Side-chain replacements in a minibinder against a Bacillota plasmid stabilization protein

The target is a plasmid stabilization protein from Bacillota, possibly a single domain of it: MNQNYKIVINKNALKFINKQDTQQRKRILSAIYGLPKGDVKKLKGNEYYRLRIGDIRVIFTKNDKELIILVIDIGNRGQVYEGL

The starting design is a 90-residue minibinder: NEEEYEEIAYRLSKELSGIKKSFDEIFDRYVELPEKLDNKYGARGLIKLVAELANGRYKELAKEVSKEDLKLIVELAVAGDQMAEIVRNQ

A model of the two together, with the target as the first chain:
């Protein structure tokens, strides 16, 4: 359940989601809108977090002052970390 | 004018929330809107604008965006809320 955070998904992440079939798209969006809950890990050496959804990784920032989560990238395990 | 921007946002949010759309219609629009706005404001700029709208900072919005773009930002915020509601209730 998205309690207090407004969740925004950037253009690149939306492109990934749009390529998925309907079932996978809904699965990904359901997990994203459950943030900050889920299989979440803070990444070392930067300001990013990772949400894991099976083989898919969602990279996001979390601003606790403004109560905003920005999803900045989504992809499969190897692809997502290449842009960091 | 701050009051004018607040009135636009309130009235448009209410109008859009009253229109029934399928999940696919909402998702298509949610994908389309950031592509229009990202070219003008960038990803960081768009996030700032959504945050300002969500927090009722209409004075800041009036300085930063046209009324036309305010309407698009409101539409984006409503579409996001509608998708969240649909995935939550399925």
């Amino acid at each position: 359940m998205n309690q207090n955070y407004k969740i925004v998904i950037n253009k690149n992440a939306l492109k990934f989601i749009n390529k998925q079939d309907t079932q996978q798209r809904k699965r990904i969006l359901s997990a994203i809108y459950g943030l900050p809950k889920g299989d979440v890990k803070k990444l070392k050496g930067n300001e990013y977090y990772r949400l894991r959804i099976g083989d898919i990784r969602v990279i996001f920032t979390k601003n606790d002052k403004e109560l905003i989560i920005l999803v900045i990238d989504i992809g499969n395990r190897g692809q997502v970390y290449e842009g960091l | 004018n701050e009051e004018e921007y607040e009135e636009i946002a309130y009235r448009l949010s209410k109008e859009l929330s009253g229109i029934k759309k399928s999940f696919d219609e909402i998702f298509d629009r949610y994908v389309e809107l950031p592509e229009k706005l990202d070219n003008k404001y960038g990803a960081r700029g768009l996030i700032k604008l959504v945050a300002e709208l969500a927090n009722g900072r209409y004075k800041e919005l009036a300085k930063e965006v046209s009324k036309e773009d305010l309407k698009l930002i409101v539409e984006l915020a409503v579409a996001g809320d509608q998708m969240a509601e649909i995935v939550r209730n399925q």

The site spans helices and strands of the target. Binder helix 2 lays Phe23, Phe27, Tyr30 and Val31 across a helical surface that includes target Leu14, Ile17 and Leu29. Helix 3 sets Ile47, Val50 and Ala51 against the target's strand residues Val8, Ile68 and Leu70, while binder Asn55 and Arg57 engage target Glu66 in a loop. Binder helix 5 reaches target Lys6 and Tyr33.

All structures and binding effects described here are computed, and none is measured. Each trial modifies the best design so far, called the template, and is compared with it.

Trial 1. The binder bearing Q90D is predicted to perform about like the template. Gln90, the binder's last residue, only grazes target Lys26, and aspartate forms no lasting contact despite its complementary charge. The chain end probably contributes little, and the template is unchanged.

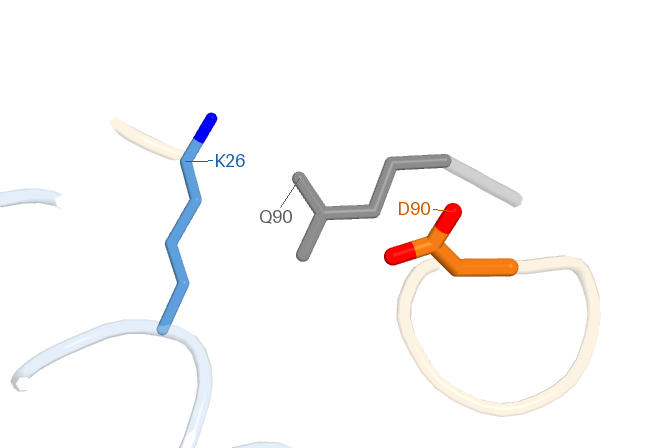
Q90D near target Lys26, with the old side chain in gray, the new one in orange and the target residue in blue. In every panel, a dashed line is a polar contact in that particular model; the description keeps to bonds found in a majority of the models.

Trial 2. Of the template and the N55E variant, the better predicted binder is the template. Asn55, in binder helix 3, hydrogen-bonds to target Glu66, whereas the variant cannot be placed reliably on the target. Glutamate removes a side-chain hydrogen-bond donor and brings like charges together, which probably explains the loss.

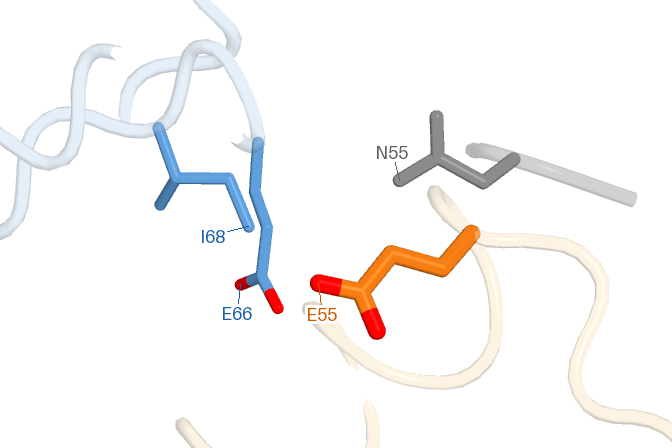
N55E with target Glu66 and Ile68.

Trial 3. With V31E, I47L, N55E and Y58L together, predicted affinity goes down. In the template, binder Val31 rests on target Leu14 and binder Ile47 on target Leu70, while binder Tyr58 has no stable partner. The variant has no dependable binding geometry. N55E is unfavorable alone, so this result says little about the other replacements.

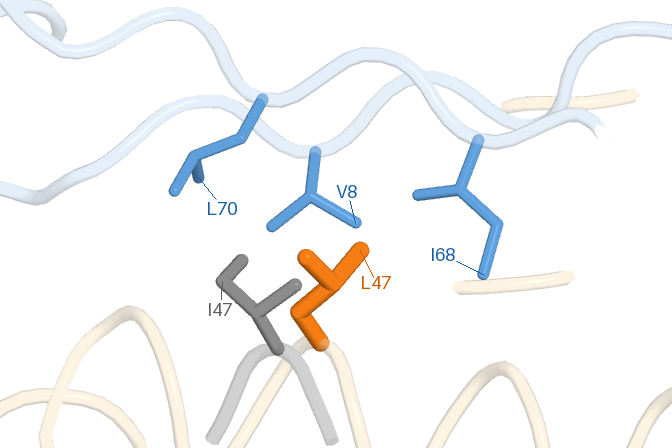
I47L with target Val8, Ile68 and Leu70.

Trial 4. The R88K binder performs much like the template in the prediction and is not adopted. Neither arginine nor lysine at this helix 5 position holds a steady contact here. Some contacts shift elsewhere, including loss of the hydrogen bond from binder Asn55 to target Glu66, with no evident net effect.

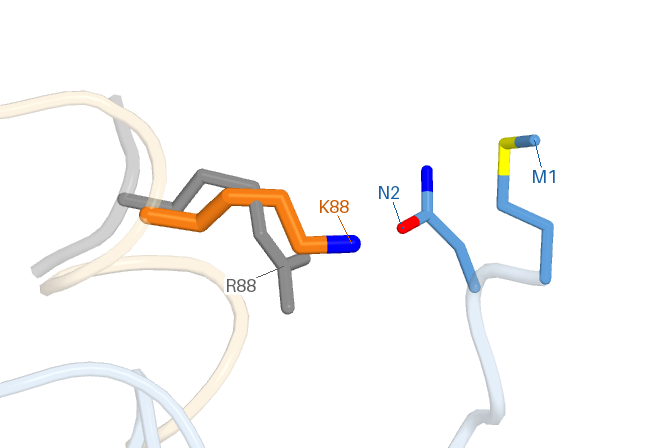
R88K with target Met1 and Asn2.

Trial 5. Between the template and the V31E variant, the prediction favors the template. Val31 in binder helix 2 packs against target Leu14, and with glutamate the bound arrangement becomes uncertain. The likely cost is stripping water from a charged group beside a hydrocarbon side chain.

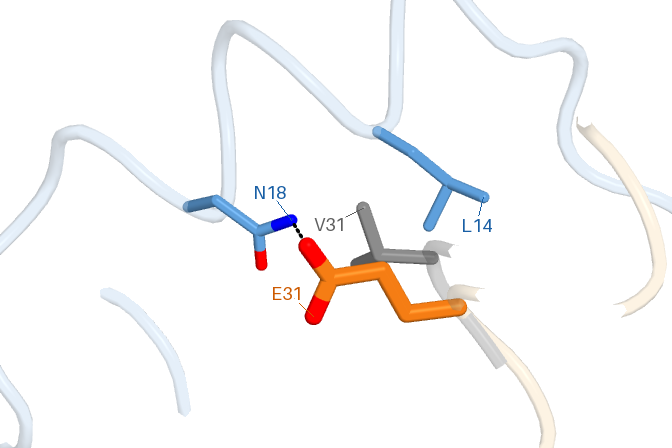
V31E with target Leu14 and Asn18.

Trial 6. For K14V, F27K, K48T and M83F combined, computed affinity falls. Binder Lys14 and Lys48 have no regular partners, but Phe27 covers target Ile17, Asn18, Arg25 and Leu29, and Met83 lies on target Tyr33. No reliable complex emerges. Exchanging an aromatic ring for a positive charge near target Arg25 is a plausible cause, although it is not tested alone.

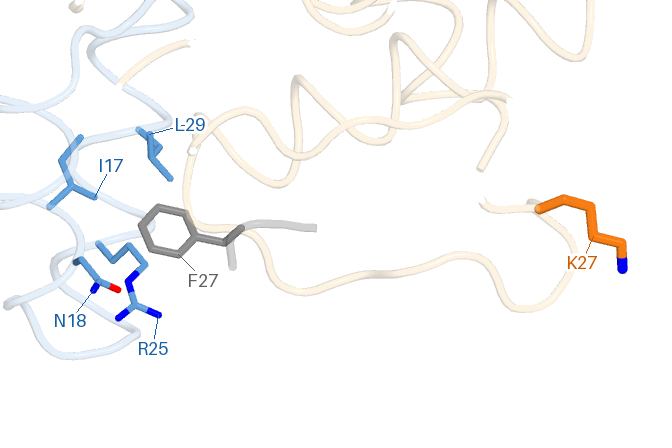
F27K, with the variant laid onto the earlier design's pose, beside target Ile17, Asn18, Arg25 and Leu29.

Trial 7. The binder bearing D38E is predicted to outperform the template. Asp38 in binder helix 2 scarcely reaches target Lys11, whereas glutamate packs against that residue and hydrogen-bonds to its backbone. The extra methylene group appears to supply the necessary reach. Binder Tyr30 also shifts its hydrogen bond from the backbone of target Ile9 to target Tyr33. D38E is carried forward.

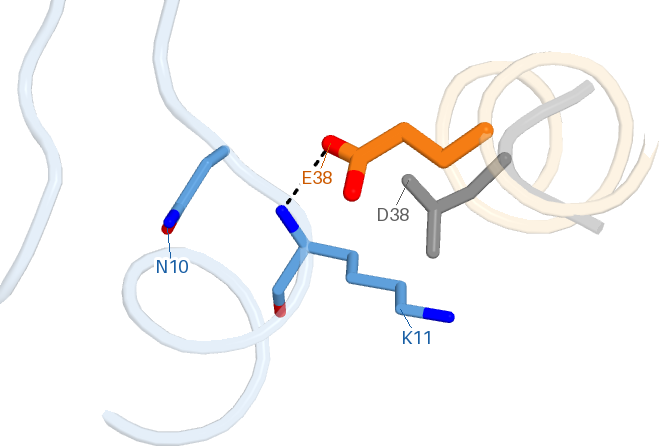
D38E with target Asn10 and Lys11.

Trial 8. Of the template and the variant with F27Y, P34I, A51K and N55H, the better predicted binder is the variant, by a wide margin. Binder Tyr27 keeps the phenylalanine's packing, extends it to target Leu14 and adds a hydrogen bond to target Asn18. Binder Ile34 touches target Lys11 as well as Leu14, and removing proline may also steady helix 2. In binder helix 3, Lys51 packs against target Ile68 as alanine does, and His55 lies against target Glu66, hydrogen-bonding to both its side chain and its backbone. The gain cannot be assigned to any one replacement, and all four enter the template.

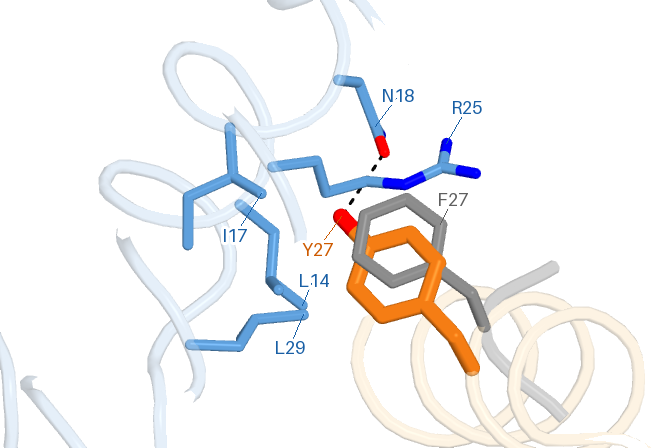
F27Y with target Leu14, Ile17, Asn18, Arg25 and Leu29.

Trial 9. With D81E, predicted affinity stays roughly level. Either acid at this position in binder helix 5 forms a salt bridge with target Lys6. The longer glutamate also packs against the lysine, but this brings no clear benefit, and the template keeps Asp81.

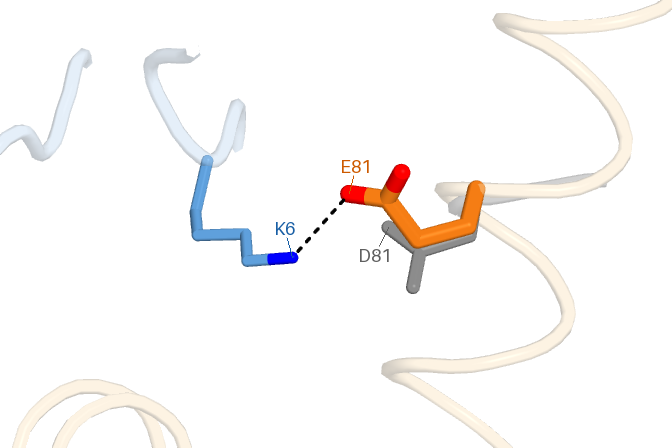
D81E with target Lys6.

Trial 10. The binder carrying F23M, Y27T, E38N and R88H falls far below the template in predicted binding. In the template, Phe23 and Tyr27 cover target Leu29, while Glu38 and Arg88 hydrogen-bond to the target backbone at Lys11 and Tyr33, respectively. The variant's placement is unresolved. Losing both aromatic rings may matter most, since threonine in particular is too small to span the same surface, but the effects are not separated.

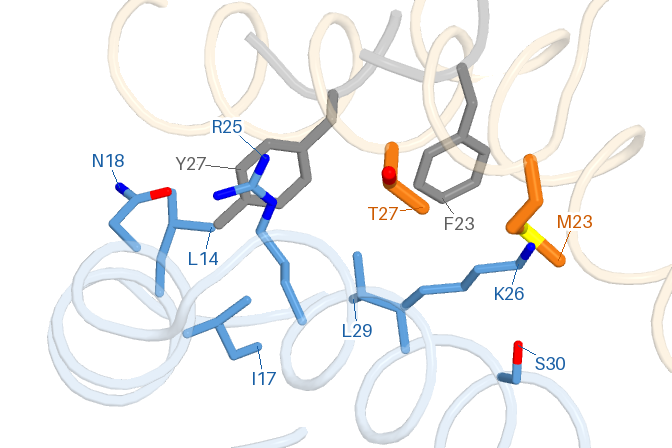
Y27T and F23M with target Leu14, Ile17, Asn18, Arg25, Lys26, Leu29 and Ser30.

Trial 11. Between the template and the E38Q variant, neither is clearly the better predicted binder. Glutamine preserves the packing and backbone hydrogen bond at target Lys11, although binder Tyr27 loses touch with target Ile17. Together with the advantage of glutamate over aspartate, this suggests that length matters more than charge here. The template retains Glu38.

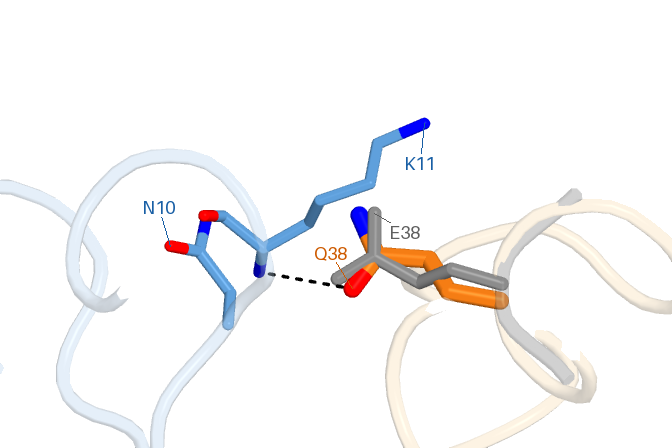
E38Q with target Asn10 and Lys11.

Trial 12. For M83R, computed affinity drops sharply. Met83 in binder helix 5 lies against the ring of target Tyr33, and the arginine variant has no well-defined bound position. Arginine can stack on aromatic rings, but its charge is probably hard to accommodate in this largely nonpolar patch.

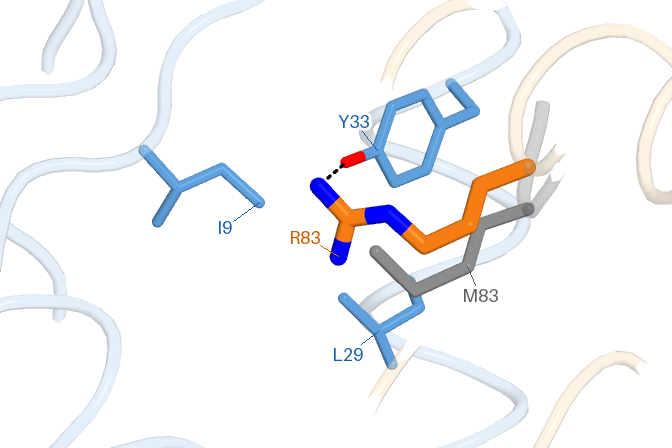
M83R with target Ile9, Leu29 and Tyr33.

Trial 13. The binder bearing G18I, I34A, R57K and M83F is predicted to underperform the template severely. Binder Gly18 makes no lasting contact, whereas Ile34 packs against target Lys11 and Leu14, Arg57 pairs with target Glu66, and Met83 meets target Tyr33. Alanine could leave a gap and phenylalanine could crowd its neighbors, but without a trustworthy model of the complex both remain conjecture.

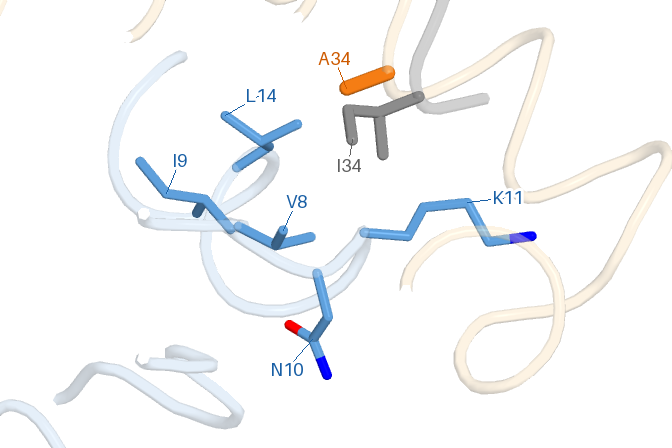
I34A with target Val8, Ile9, Asn10, Lys11 and Leu14.

Trial 14. Of the template and the I34L variant, the template is by far the better predicted binder. Binder Ile34 fits against target Lys11 and Leu14, while the leucine variant finds no convincing docked position. The two side chains share size and hydrophobicity but branch at different carbons, which suggests a strict shape preference. The contacts alone do not explain so large a loss.

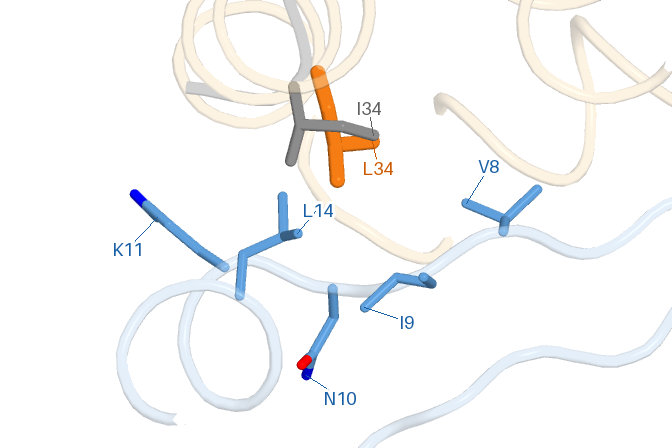
I34L with target Val8, Ile9, Asn10, Lys11 and Leu14.

Trial 15. With I47A, predicted affinity goes up. Ile47 in binder helix 3 touches target Val8 and Leu70, and alanine keeps only the Leu70 contact. Elsewhere, binder Lys51 gains packing against target Glu66, as does binder Val87 against target Leu29. The smaller side chain may let the binder settle more comfortably onto the strands. I47A joins the template.

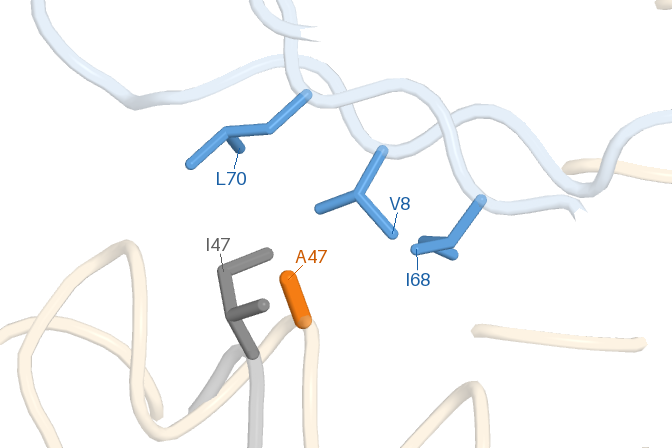
I47A with target Val8, Ile68 and Leu70.

Trial 16. The binder with F23D, V50K, D81E and R88A performs far worse than the template in the prediction. Binder Phe23 normally covers target Arg25, Lys26 and Leu29, and Val50 sits on target Val8, but the variant cannot be positioned with confidence. D81E alone is neutral in trial 9, and binder Arg88 now only brushes target Tyr33. Suspicion therefore falls on the charges introduced at the two hydrophobic positions.

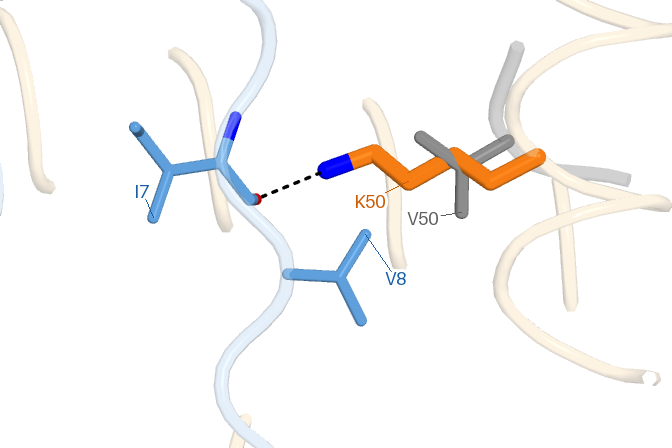
V50K with target Ile7 and Val8.

Trial 17. Between the template and the D81K variant, the prediction favors neither. The salt bridge from binder Asp81 to target Lys6 disappears, and the new lysine finds no stable partner. Tolerance of a charge reversal suggests that this bridge adds little, perhaps because water competes for both charges. The template is unchanged.

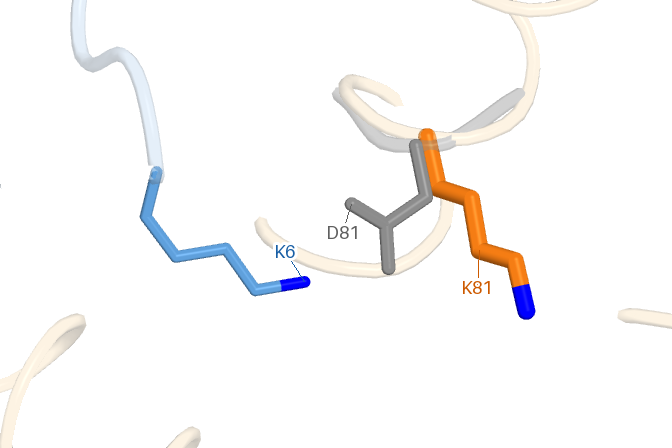
D81K with target Lys6.

Trial 18. For V50W, computed affinity is lower. Val50 in binder helix 3 contacts target Val8, whereas tryptophan spreads over target Lys6, Ile7, Val8 and Ile68. The broader contact does not account for the decline. One possibility is that the bulky ring hinders close seating of the helix on the strands.

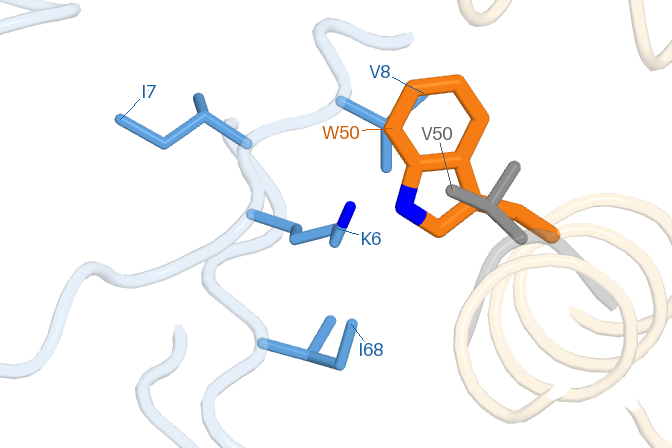
V50W with target Lys6, Ile7, Val8 and Ile68.

Trial 19. The binder bearing Y27I, Y30V, E35L and N39E is predicted to bind far more weakly than the template. Binder Ile27 reaches only target Lys26 and Leu29, and the hydrogen bond to target Asn18 is gone. Binder Val30 lacks the tyrosine's bond to the backbone of target Ile9 and its packing against target Leu14. Binder Glu39 loses the asparagine's hydrogen bond to target Lys11. New contacts, including binder Leu35 on target Leu14, apparently fail to compensate, although the individual costs are unknown.

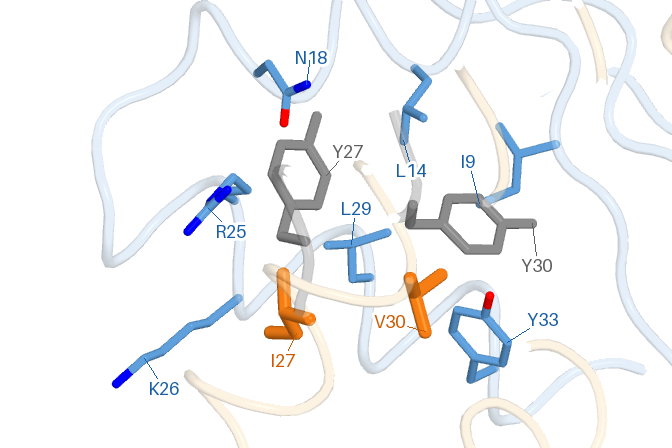
Y27I and Y30V with target Ile9, Leu14, Asn18, Arg25, Lys26, Leu29 and Tyr33.

The best design of the series is the template from trial 15, which carries F27Y, P34I, D38E, I47A, A51K and N55H. It is predicted to bind far better than the starting design, and its interface is modelled with confidence.

Its sequence is: NEEEYEEIAYRLSKELSGIKKSFDEIYDRYVELIEKLENKYGARGLAKLVKELAHGRYKELAKEVSKEDLKLIVELAVAGDQMAEIVRNQ

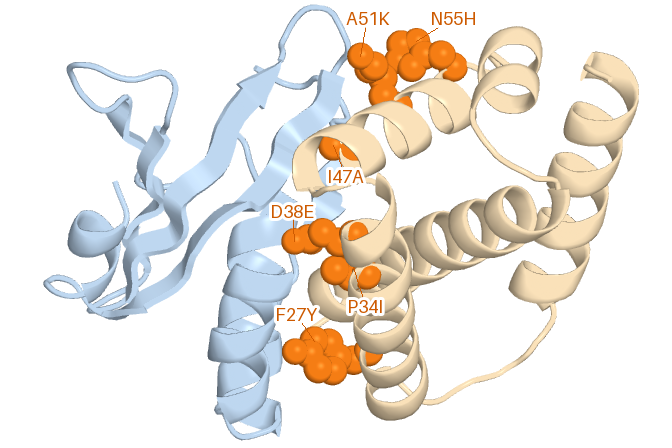
The whole final complex, with the target in pale blue, the binder in pale orange and the side chains that differ from the start as orange spheres.

The predictions favor a binder whose helix 2 covers target Leu14, Ile17 and Leu29 with aromatic and branched side chains: Phe23, Tyr27, Tyr30, Val31 and Ile34. The tyrosines also hydrogen-bond to target Asn18 and the backbone of target Ile9, although support for all the aromatics comes from combined replacements. Binder position 38 does best with glutamate or glutamine, which are long enough to reach the backbone of target Lys11.

Against the target's strands, the preferred binder residues are small and nonpolar, as with Ala47 and Val50. Near target Glu66, the favored design offers hydrogen-bond donors and positive charge through Lys51, His55 and Arg57. Binder Met83, Ala84 and Val87 provide a nonpolar surface for target Tyr33, while binder positions 81, 88 and 90 tolerate the single replacements tried.

On the binder, the predictions argue against glutamate at 31 or 55, tryptophan at 50 and, most strongly among single replacements, arginine at 83 or leucine at 34. They also disfavor every tested combination that removes aromatic rings from helix 2.